# Fitting a nanobody to a helix and loop surface of acylphosphatase

This site on Apilactobacillus acylphosphatase posed a mixed chemical problem. One helix carried acidic side chains, another combined basic and nonpolar ones, and an adjoining loop presented proline rings and polar backbone. A binder covering such a surface displaces water from charged and polar groups, and has to compensate with contacts of its own.

Target sequence: MTNKNIEIIILGRVQGVGFRYSTKKVADRMNLNGFVQNLTDGSVLIHVNGEESIVDEFVSEIKDSPTPYGQVDNMKITNINEIHYKGFIIK

Starting nanobody (VHH) sequence: QWQLVESGGGLVQAGGSLRLSCTASGFAVSKYRQGWYRQTAGNEREWVAFILKVGVYDYADSVKGRFTISRDNAKNTVYLQMNSLKPEDTAVYYCATRRVTVSNTKHYWGQGTPVTVSS

Structure prediction before any mutation:
Amino acid sequence: MTNKNIEIIILGRVQGVGFRYSTKKVADRMNLNGFVQNLTDGSVLIHVNGEESIVDEFVSEIKDSPTPYGQVDNMKITNINEIHYKGFIIK
Amino acid sequence: QWQLVESGGGLVQAGGSLRLSCTASGFAVSKYRQGWYRQTAGNEREWVAFILKVGVYDYADSVKGRFTISRDNAKNTVYLQMNSLKPEDTAVYYCATRRVTVSNTKHYWGQGTPVTVSS
Repeated sequence: MTNKNIEIIILGRVQGVGFRYSTKKVADRMNLNGFVQNLTDGSVLIHVNGEESIVDEFVSEIKDSPTPYGQVDNMKITNINEIHYKGFIIK
Repeated sequence: QWQLVESGGGLVQAGGSLRLSCTASGFAVSKYRQGWYRQTAGNEREWVAFILKVGVYDYADSVKGRFTISRDNAKNTVYLQMNSLKPEDTAVYYCATRRVTVSNTKHYWGQGTPVTVSS
């Protein structure tokens, strides 16, 4: 079993469309840890930690936008150091 | 070739129930998000419900507590259970899926199933 710790920067119609709320719902369903946050440039930042295959499924879900009106135009994924969040929060 | 076929629509009295089905071919419903939409004459299609690949679901405020979306992966079918129906629920109901690629998003729609709720 391999843990994966990643940062995701998301560009698109991702603020003001319930994107953070829906991202948390997905992460909670999948028992992932981390956070989702709006950035001032209009992007969304996610840190997520979990088992590699589950994190990969999470990324696939987010790429297809977890909201009816959101649209993901671009995702930048970077490996990061282990995060120590208990559960998944909206910052 | 991706296809979606809705069924289960019809005429029902207010307060009644209907169960709509959406059977997919060409792809597995478990691997893509599925949605239900409805449309009345002269209006744009209105989102009703979705179910994500991981099983997270949500509903439009107008149907919360009355409608339930579910998925049967073995039958490759998505359902919309509609309870406590109101005349304002009268519409053509469509199921849809969305395929997102690197450069494009493509929507696939069924032909629709009409629902009429009489008072």

Numbering runs sequentially along each chain, without an antibody scheme. All structures and effects on binding described here were computed by a prediction model, and none was measured at the bench. Each mutant was made from, and compared with, the best design so far, initially the starting nanobody. Replacements always refer to the binder.

## 1. Leu52 to Tyr, Lys53 to His and Asp58 to Trp

This triple CDR2 mutant ranked far worse. Leu52 had rested against target Glu61 and Pro66, Lys53 had hydrogen bonded to target Ser60 and Glu61, and Asp58 had formed a salt bridge with target Lys25. The mutant could not be placed reliably, so its contacts were unknown. The rings may have been too bulky or rigid here.

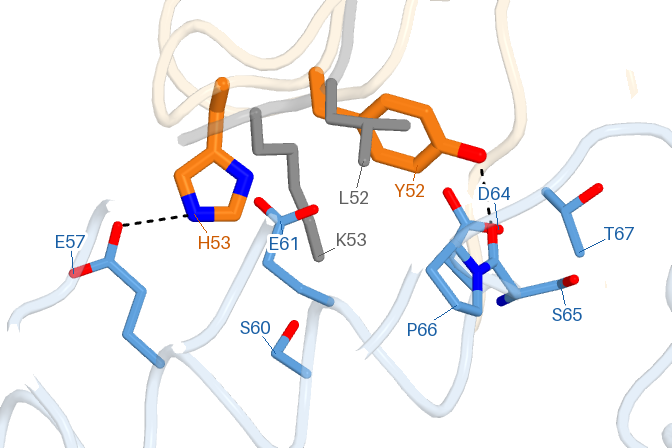
Leu52 to Tyr and Lys53 to His near target Ser60, Glu61 and Pro66, with old side chains gray, new ones orange and target residues blue. These views use one predicted model apiece and draw its polar contacts as dashes; the discussion ignores those that don't recur across predictions.

## 2. Arg33 to Gly, Phe50 to Val and Arg98 to Lys

These replacements, one in each CDR, were predicted to impair binding severely. Arg33 had hydrogen bonded to the backbone of target Ser65 and Thr67, Phe50 had covered target Thr67 and Pro68, and Arg98 had paired with target Asp64. No dependable binding geometry remained, perhaps because the smaller side chains left gaps along this stretch.

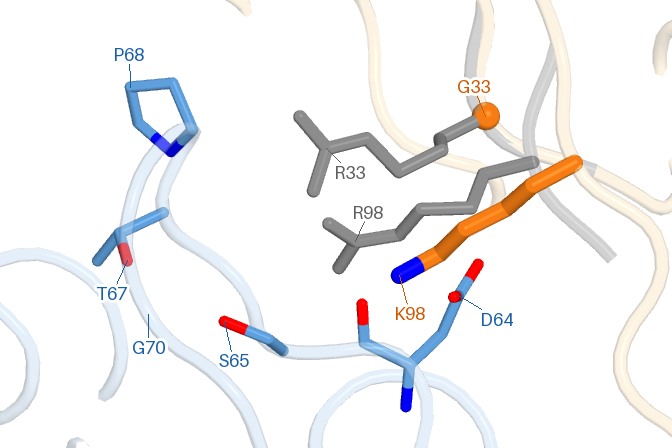
Arg98 to Lys and Arg33 to Gly, overlaid on the earlier pose beside target Asp64, Ser65 and Thr67.

## 3. Leu52 to Asn and Lys53 to Tyr

A large predicted loss followed this CDR2 pair, and the modelled orientation became uncertain. Asn put a polar amide where leucine had met target Pro66, while Tyr removed a positive charge beside the acidic helix. Either could have been responsible.

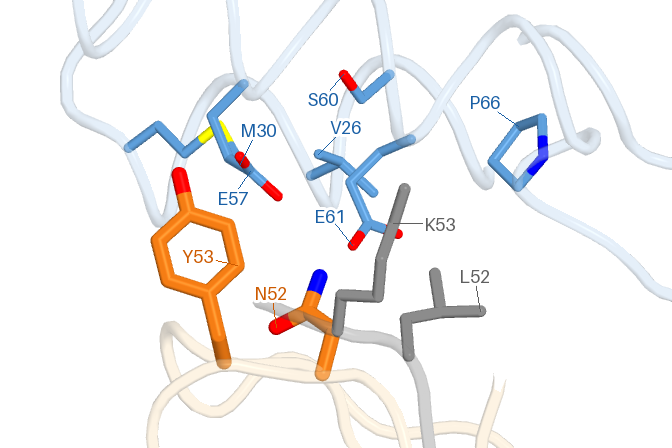
Lys53 to Tyr and Leu52 to Asn near target Ser60, Glu61 and Pro66.

## 4. Arg33 to Ala and Tyr57 to Asn

The mutant was predicted to bind far worse and had no trustworthy placement. Alanine could not reproduce the arginine's hydrogen bonds to the target loop. Tyr57, in CDR2, had bonded to target Lys25 through its own backbone, which Asn could in principle also do. That cast suspicion on Ala33, although it was not tested alone.

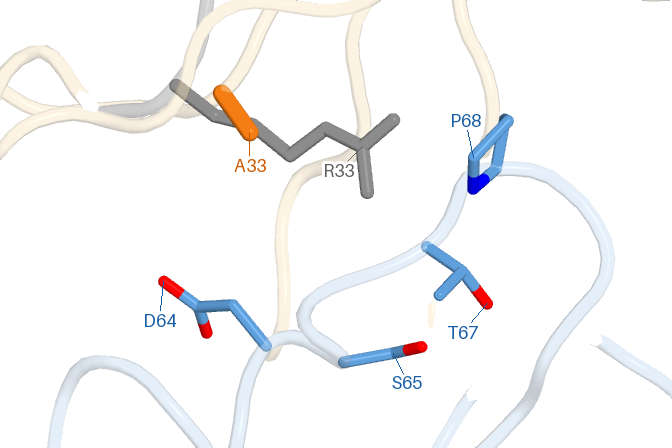
Arg33 to Ala beside target Asp64, Ser65 and Thr67.

## 5. Lys53 to Tyr and Val54 to His

With these neighbouring replacements, the modelled interface deteriorated sharply. Val54 had nestled against target Met30 and Glu61, where the helices meet, with its backbone bonded to Glu61. Adjacent rings may have crowded this close approach, but the structure was too uncertain to show it.

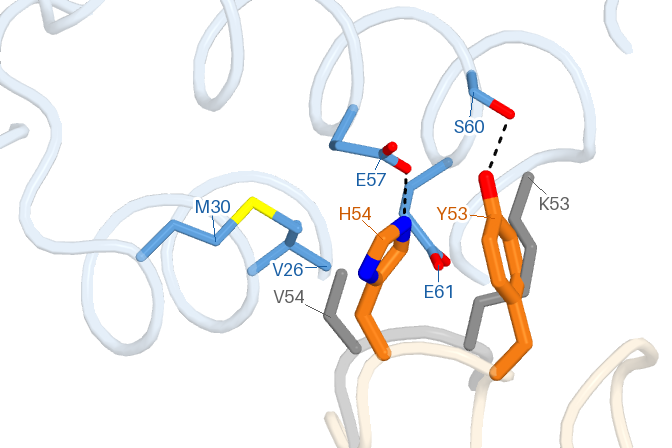
Val54 to His and Lys53 to Tyr near target Met30, Ser60 and Glu61.

## 6. Arg33 to Glu, Val54 to Glu and Arg98 to His

This combination ranked far worse, yielding no credible complex. It removed the arginines beside target Asp64 and introduced carboxylates near that residue and target Glu61. Repulsion from the acidic helix was a plausible cause.

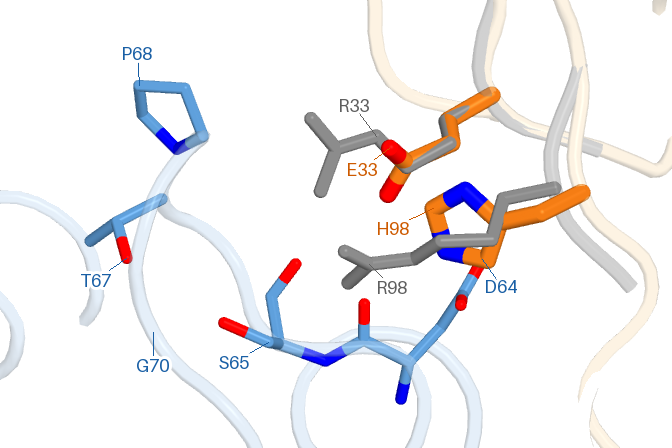
Arg33 to Glu and Arg98 to His, superimposed on the earlier pose near target Asp64 and Thr67.

## 7. Phe50 to Ile, Val54 to Phe and Arg98 to Met

Predicted binding fell steeply, and the new contacts could not be established. The mutant lost the ring over target Pro68, added bulk beside target Met30, and gave up the charge facing target Asp64. All the new residues were hydrophobic, suggesting that nonpolar character could not substitute for fit.

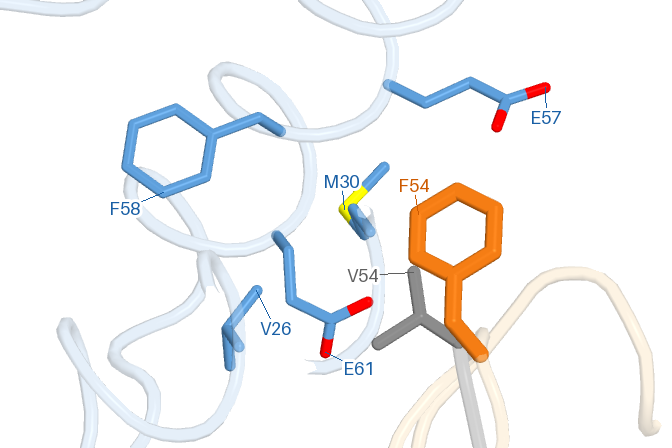
Val54 to Phe, laid onto the earlier pose among target Val26, Met30 and Glu61.

## 8. Leu52 to Asp, Tyr57 to Phe and Arg98 to His

These replacements brought a large predicted loss and left the binding mode unresolved. Asp52 would have set a negative charge against target Glu61, and the shorter, mostly neutral His98 was unlikely to keep the salt bridge to target Asp64. Phe57 removed only a hydroxyl, though its share was not separable.

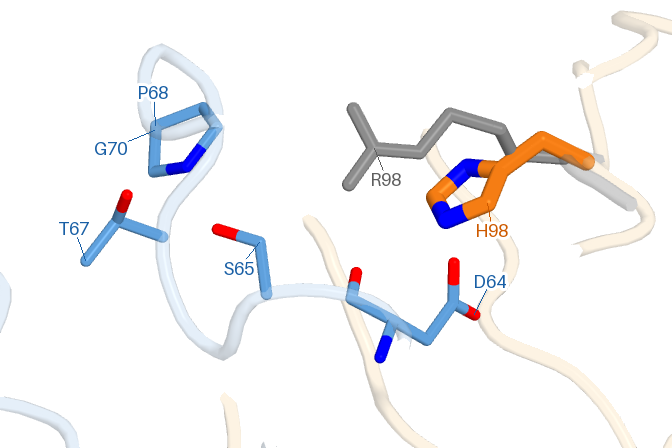
Arg98 to His, overlaid on the earlier pose near target Asp64, Thr67 and Pro68.

## 9. Arg33 to Met, Val56 to Lys and Val100 to His

The mutant ranked far worse, with no reliable docking. Val56, in CDR2, had lain against target Lys25, Val26 and Arg29, where a lysine might be repelled. Met33 lacked the arginine's hydrogen bond donors, and His100 altered a CDR3 contact with target Asp64.

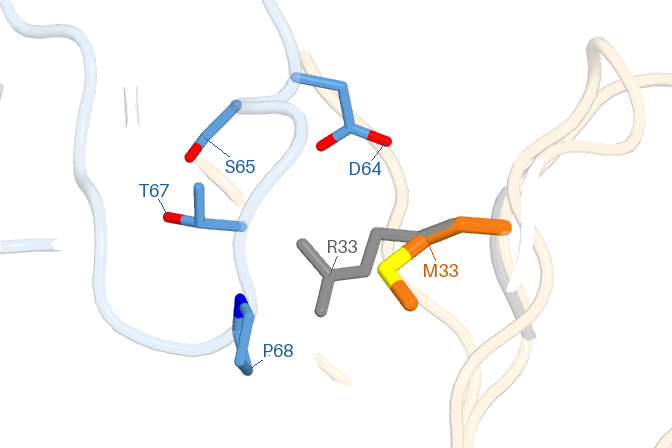
Arg33 to Met, placed on the earlier pose beside target Asp64, Ser65 and Thr67.

## 10. Arg33 to Lys, Gly55 to Leu and Val56 to Tyr

This set was predicted to bind worse. Gly55 had only grazed target Arg29, and enlarging both it and Val56 may have distorted the CDR2 turn. Lys33 kept the charge but not the branched bonding group of arginine. An uncertain placement left these explanations open.

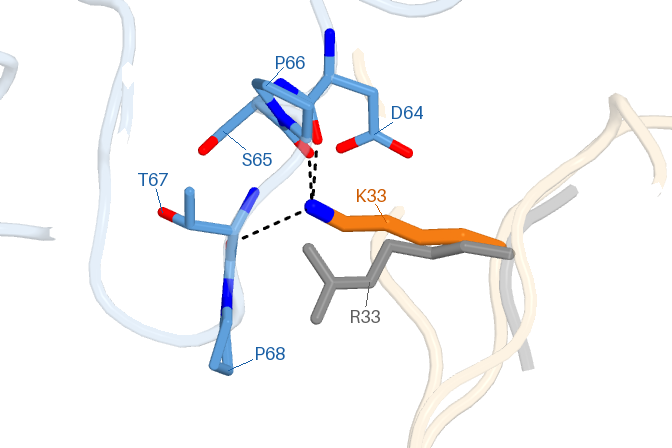
Arg33 to Lys alongside target Asp64 through Pro68.

## 11. Lys53 to Arg

Predicted binding was essentially unchanged. Arginine kept a hydrogen bond to target Ser60 and formed a salt bridge with target Glu61, but the earlier backbone hydrogen bonds disappeared. Gains and losses apparently balanced, suggesting that either long, positive side chain suited the acidic helix. Lys53 was retained, and the starting nanobody remained the best design so far.

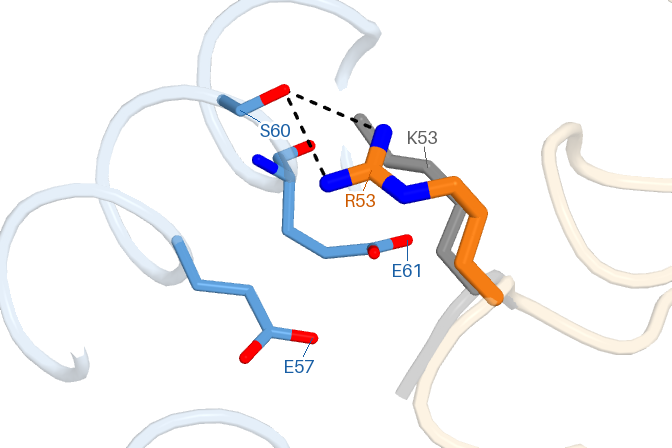
Lys53 to Arg near target Glu57, Ser60 and Glu61.

## 12. Tyr57 to Thr and Val100 to Lys

This pair was predicted to improve binding. Thr57 preserved the backbone hydrogen bond to target Lys25. Where valine had touched only target Asp64, Lys100 lay along target Lys63 as well. Its reach and its positive charge near the aspartate may have helped, although Thr57 could also have contributed. Both replacements were carried forward.

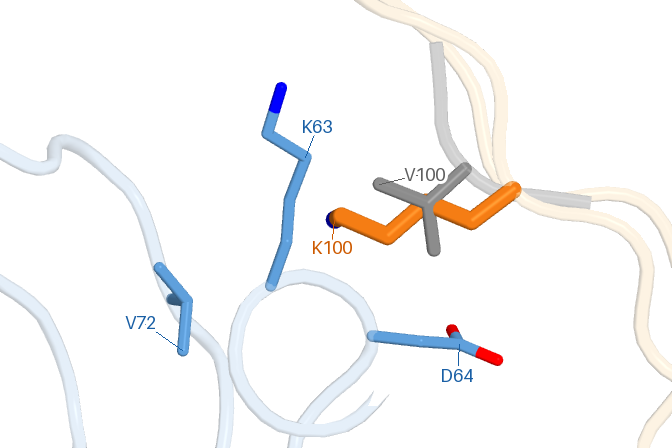
Val100 to Lys near target Lys63, Asp64 and Val72.

## 13. Arg33 to Lys and Phe50 to Asp

The modelled interface deteriorated greatly, leaving no well-defined complex. In the best design so far, Arg33 had bonded to the backbone of target Ser65, and Phe50 had covered target Pro66, Thr67 and Pro68. A small, strongly hydrated carboxylate was probably a poor partner for those prolines, though Lys33 may have added to the loss.

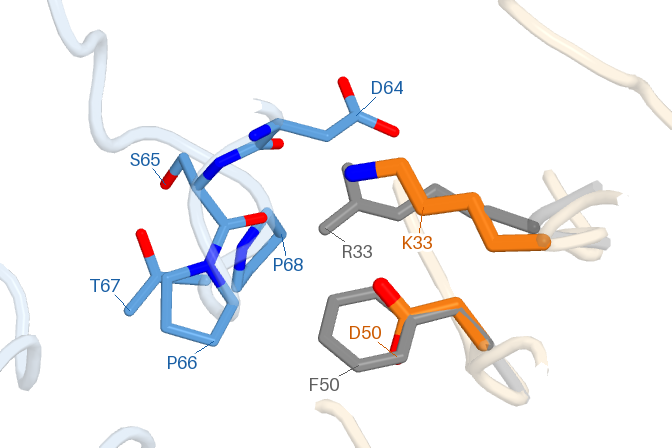
Arg33 to Lys and Phe50 to Asp, superimposed on the earlier pose beside target Ser65 through Pro68.

## 14. Arg98 to Gly

This single replacement ranked worse. Arg98 had held target Asp64 by a salt bridge and a hydrogen bond to its backbone, whereas glycine made no lasting contact. Binder Arg33 picked up a bond to that backbone, but binder Lys100 lost touch with target Lys63. The long polar side chain at position 98 therefore seemed useful, and it stayed.

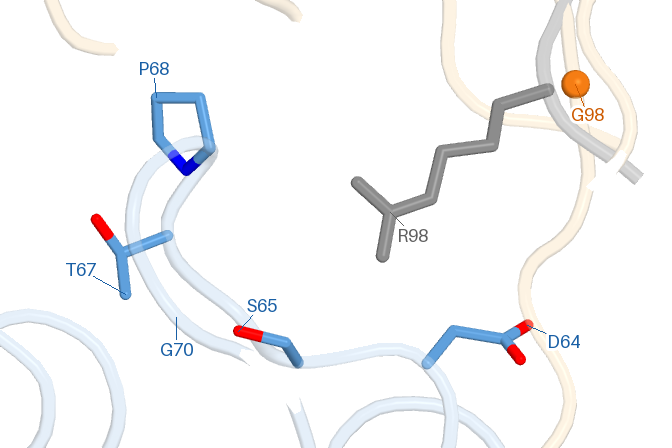
Arg98 to Gly near target Asp64, Ser65 and Thr67.

## 15. Leu52 to Lys

Lysine here was predicted to impair binding severely. Although target Glu61 offered an opposite charge nearby, no convincing arrangement emerged. Leucine had fitted between that residue and target Pro66, so the position probably needed a compact nonpolar group. This agreed with the earlier mutants containing Tyr, Asn or Asp there.

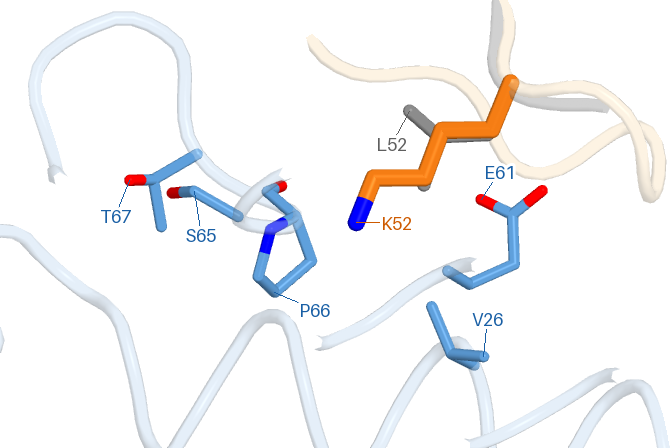
Leu52 to Lys, laid onto the earlier pose among target Val26, Glu61 and Pro66.

## 16. Arg33 to Phe

A large predicted gain followed this CDR1 replacement. The hydrogen bond to the backbone of target Ser65 gave way to a ring resting on target Thr67 and Pro68. Binder Arg98 exchanged its salt bridge with target Asp64 for hydrogen bonds to the backbone of Thr67 and Pro68. Meanwhile, binder Phe50 lost contact with target Thr67, and binder Lys100 with target Lys63.

The benefit may have come both from aromatic contact with proline and from freeing Arg98 of a competing positive neighbour. Phe33 entered the best design so far.

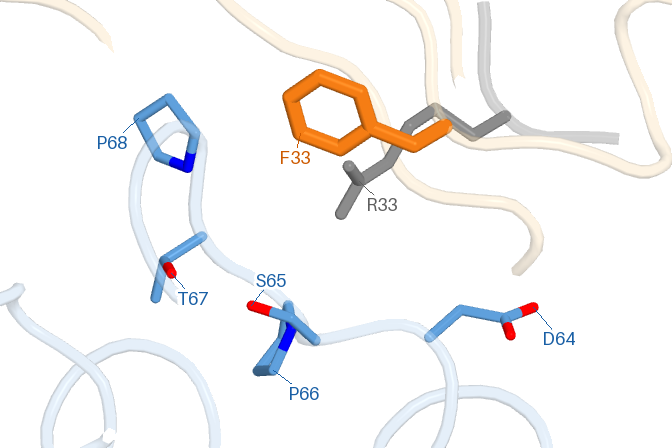
Arg33 to Phe beside target Ser65, Thr67 and Pro68.

## 17. Phe33 to Gln, Val102 to Gly and Thr105 to Leu

The mutant ranked better. Gln33 traded the ring's contacts for hydrogen bonds to target Glu61 and the backbone of target Ser65, while leaning on target Asp64. In CDR3, position 102 made no persistent contact before or after, and Leu105 merely brushed Asp64, which threonine had not steadily reached.

Binder Phe50 regained target Thr67, and binder Lys100 bonded to the backbone of target Lys63. Framework Trp47 lost a backbone hydrogen bond to target Tyr69, and binder Val54 parted from target Val26. The neutral amide plausibly suited this polar junction, but the CDR3 changes might also have helped by reshaping their loop. All three were kept.

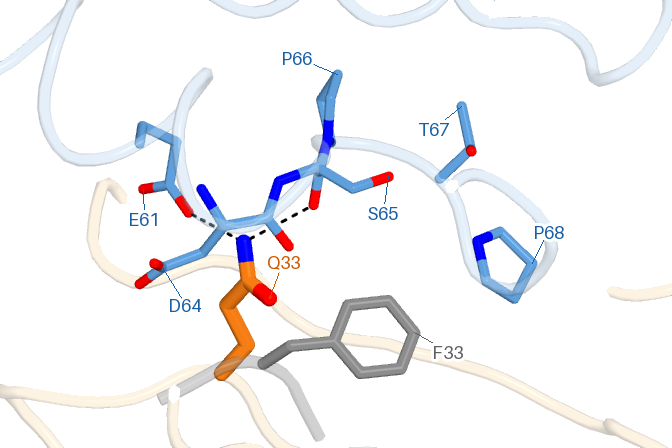
Phe33 to Gln near target Glu61, Asp64 and Ser65.

## 18. Gln33 to Lys, Lys53 to His and Arg98 to Gln

This combination was predicted to bind far worse and could not be positioned with confidence. Lys53 had by then added a salt bridge with target Asp64, and Arg98 had bonded to the backbone of target Ser65, Thr67 and Pro68. The shorter His53 and Gln98 probably could not maintain those links, while Lys33 lacked glutamine's ability to both donate and accept hydrogen bonds. None was kept.

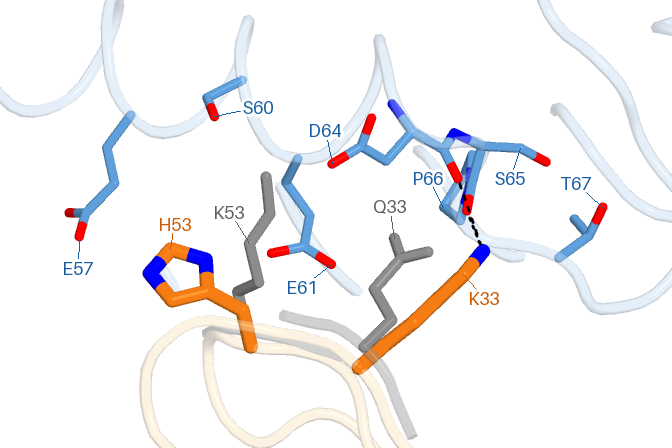
Lys53 to His and Gln33 to Lys near target Ser60, Glu61, Asp64 and Ser65.

## The highest-ranked design

Mutant 17 was the best overall, ranking far better than the start, with a confidently predicted interface. It carried Arg33 to Gln, Tyr57 to Thr, Val100 to Lys, Val102 to Gly and Thr105 to Leu.

Final sequence: QWQLVESGGGLVQAGGSLRLSCTASGFAVSKYQQGWYRQTAGNEREWVAFILKVGVTDYADSVKGRFTISRDNAKNTVYLQMNSLKPEDTAVYYCATRRKTGSNLKHYWGQGTPVTVSS

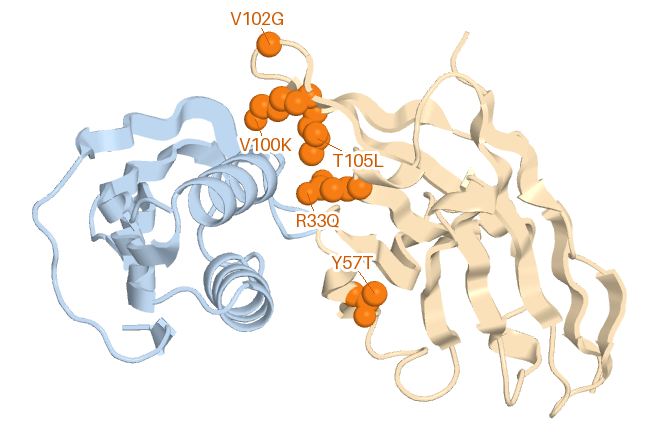
The whole final complex, with the target pale blue, the binder pale orange and side chains that differ from the start as orange spheres.

## What the predictions favored

Against the target's acidic helix and adjoining backbone, the predictions favored long hydrogen bond donors: Lys or Arg at binder position 53, Arg at 98 and, less certainly, Lys at 100. Position 33 did not need a positive charge. Phe alone ranked far better than Arg, and Gln ranked higher still in company with CDR3 changes.

Nonpolar binder residues carried much of the remaining interface. Trp47 and Phe50 covered the target loop around Pro68, Leu52 met target Pro66, and the small Val54 and Val56 fitted against the helices. Gly55 and Thr57 bonded through their backbones. Of these positions, only 52 was varied alone.

The predictions argued most directly against lysine at binder position 52 and against removing the side chain at 98. Combined mutants also cautioned against acidic residues at 33, 50, 52 or 54, very small residues at 33, loss of the ring at 50, and bulky replacements across positions 52 to 56.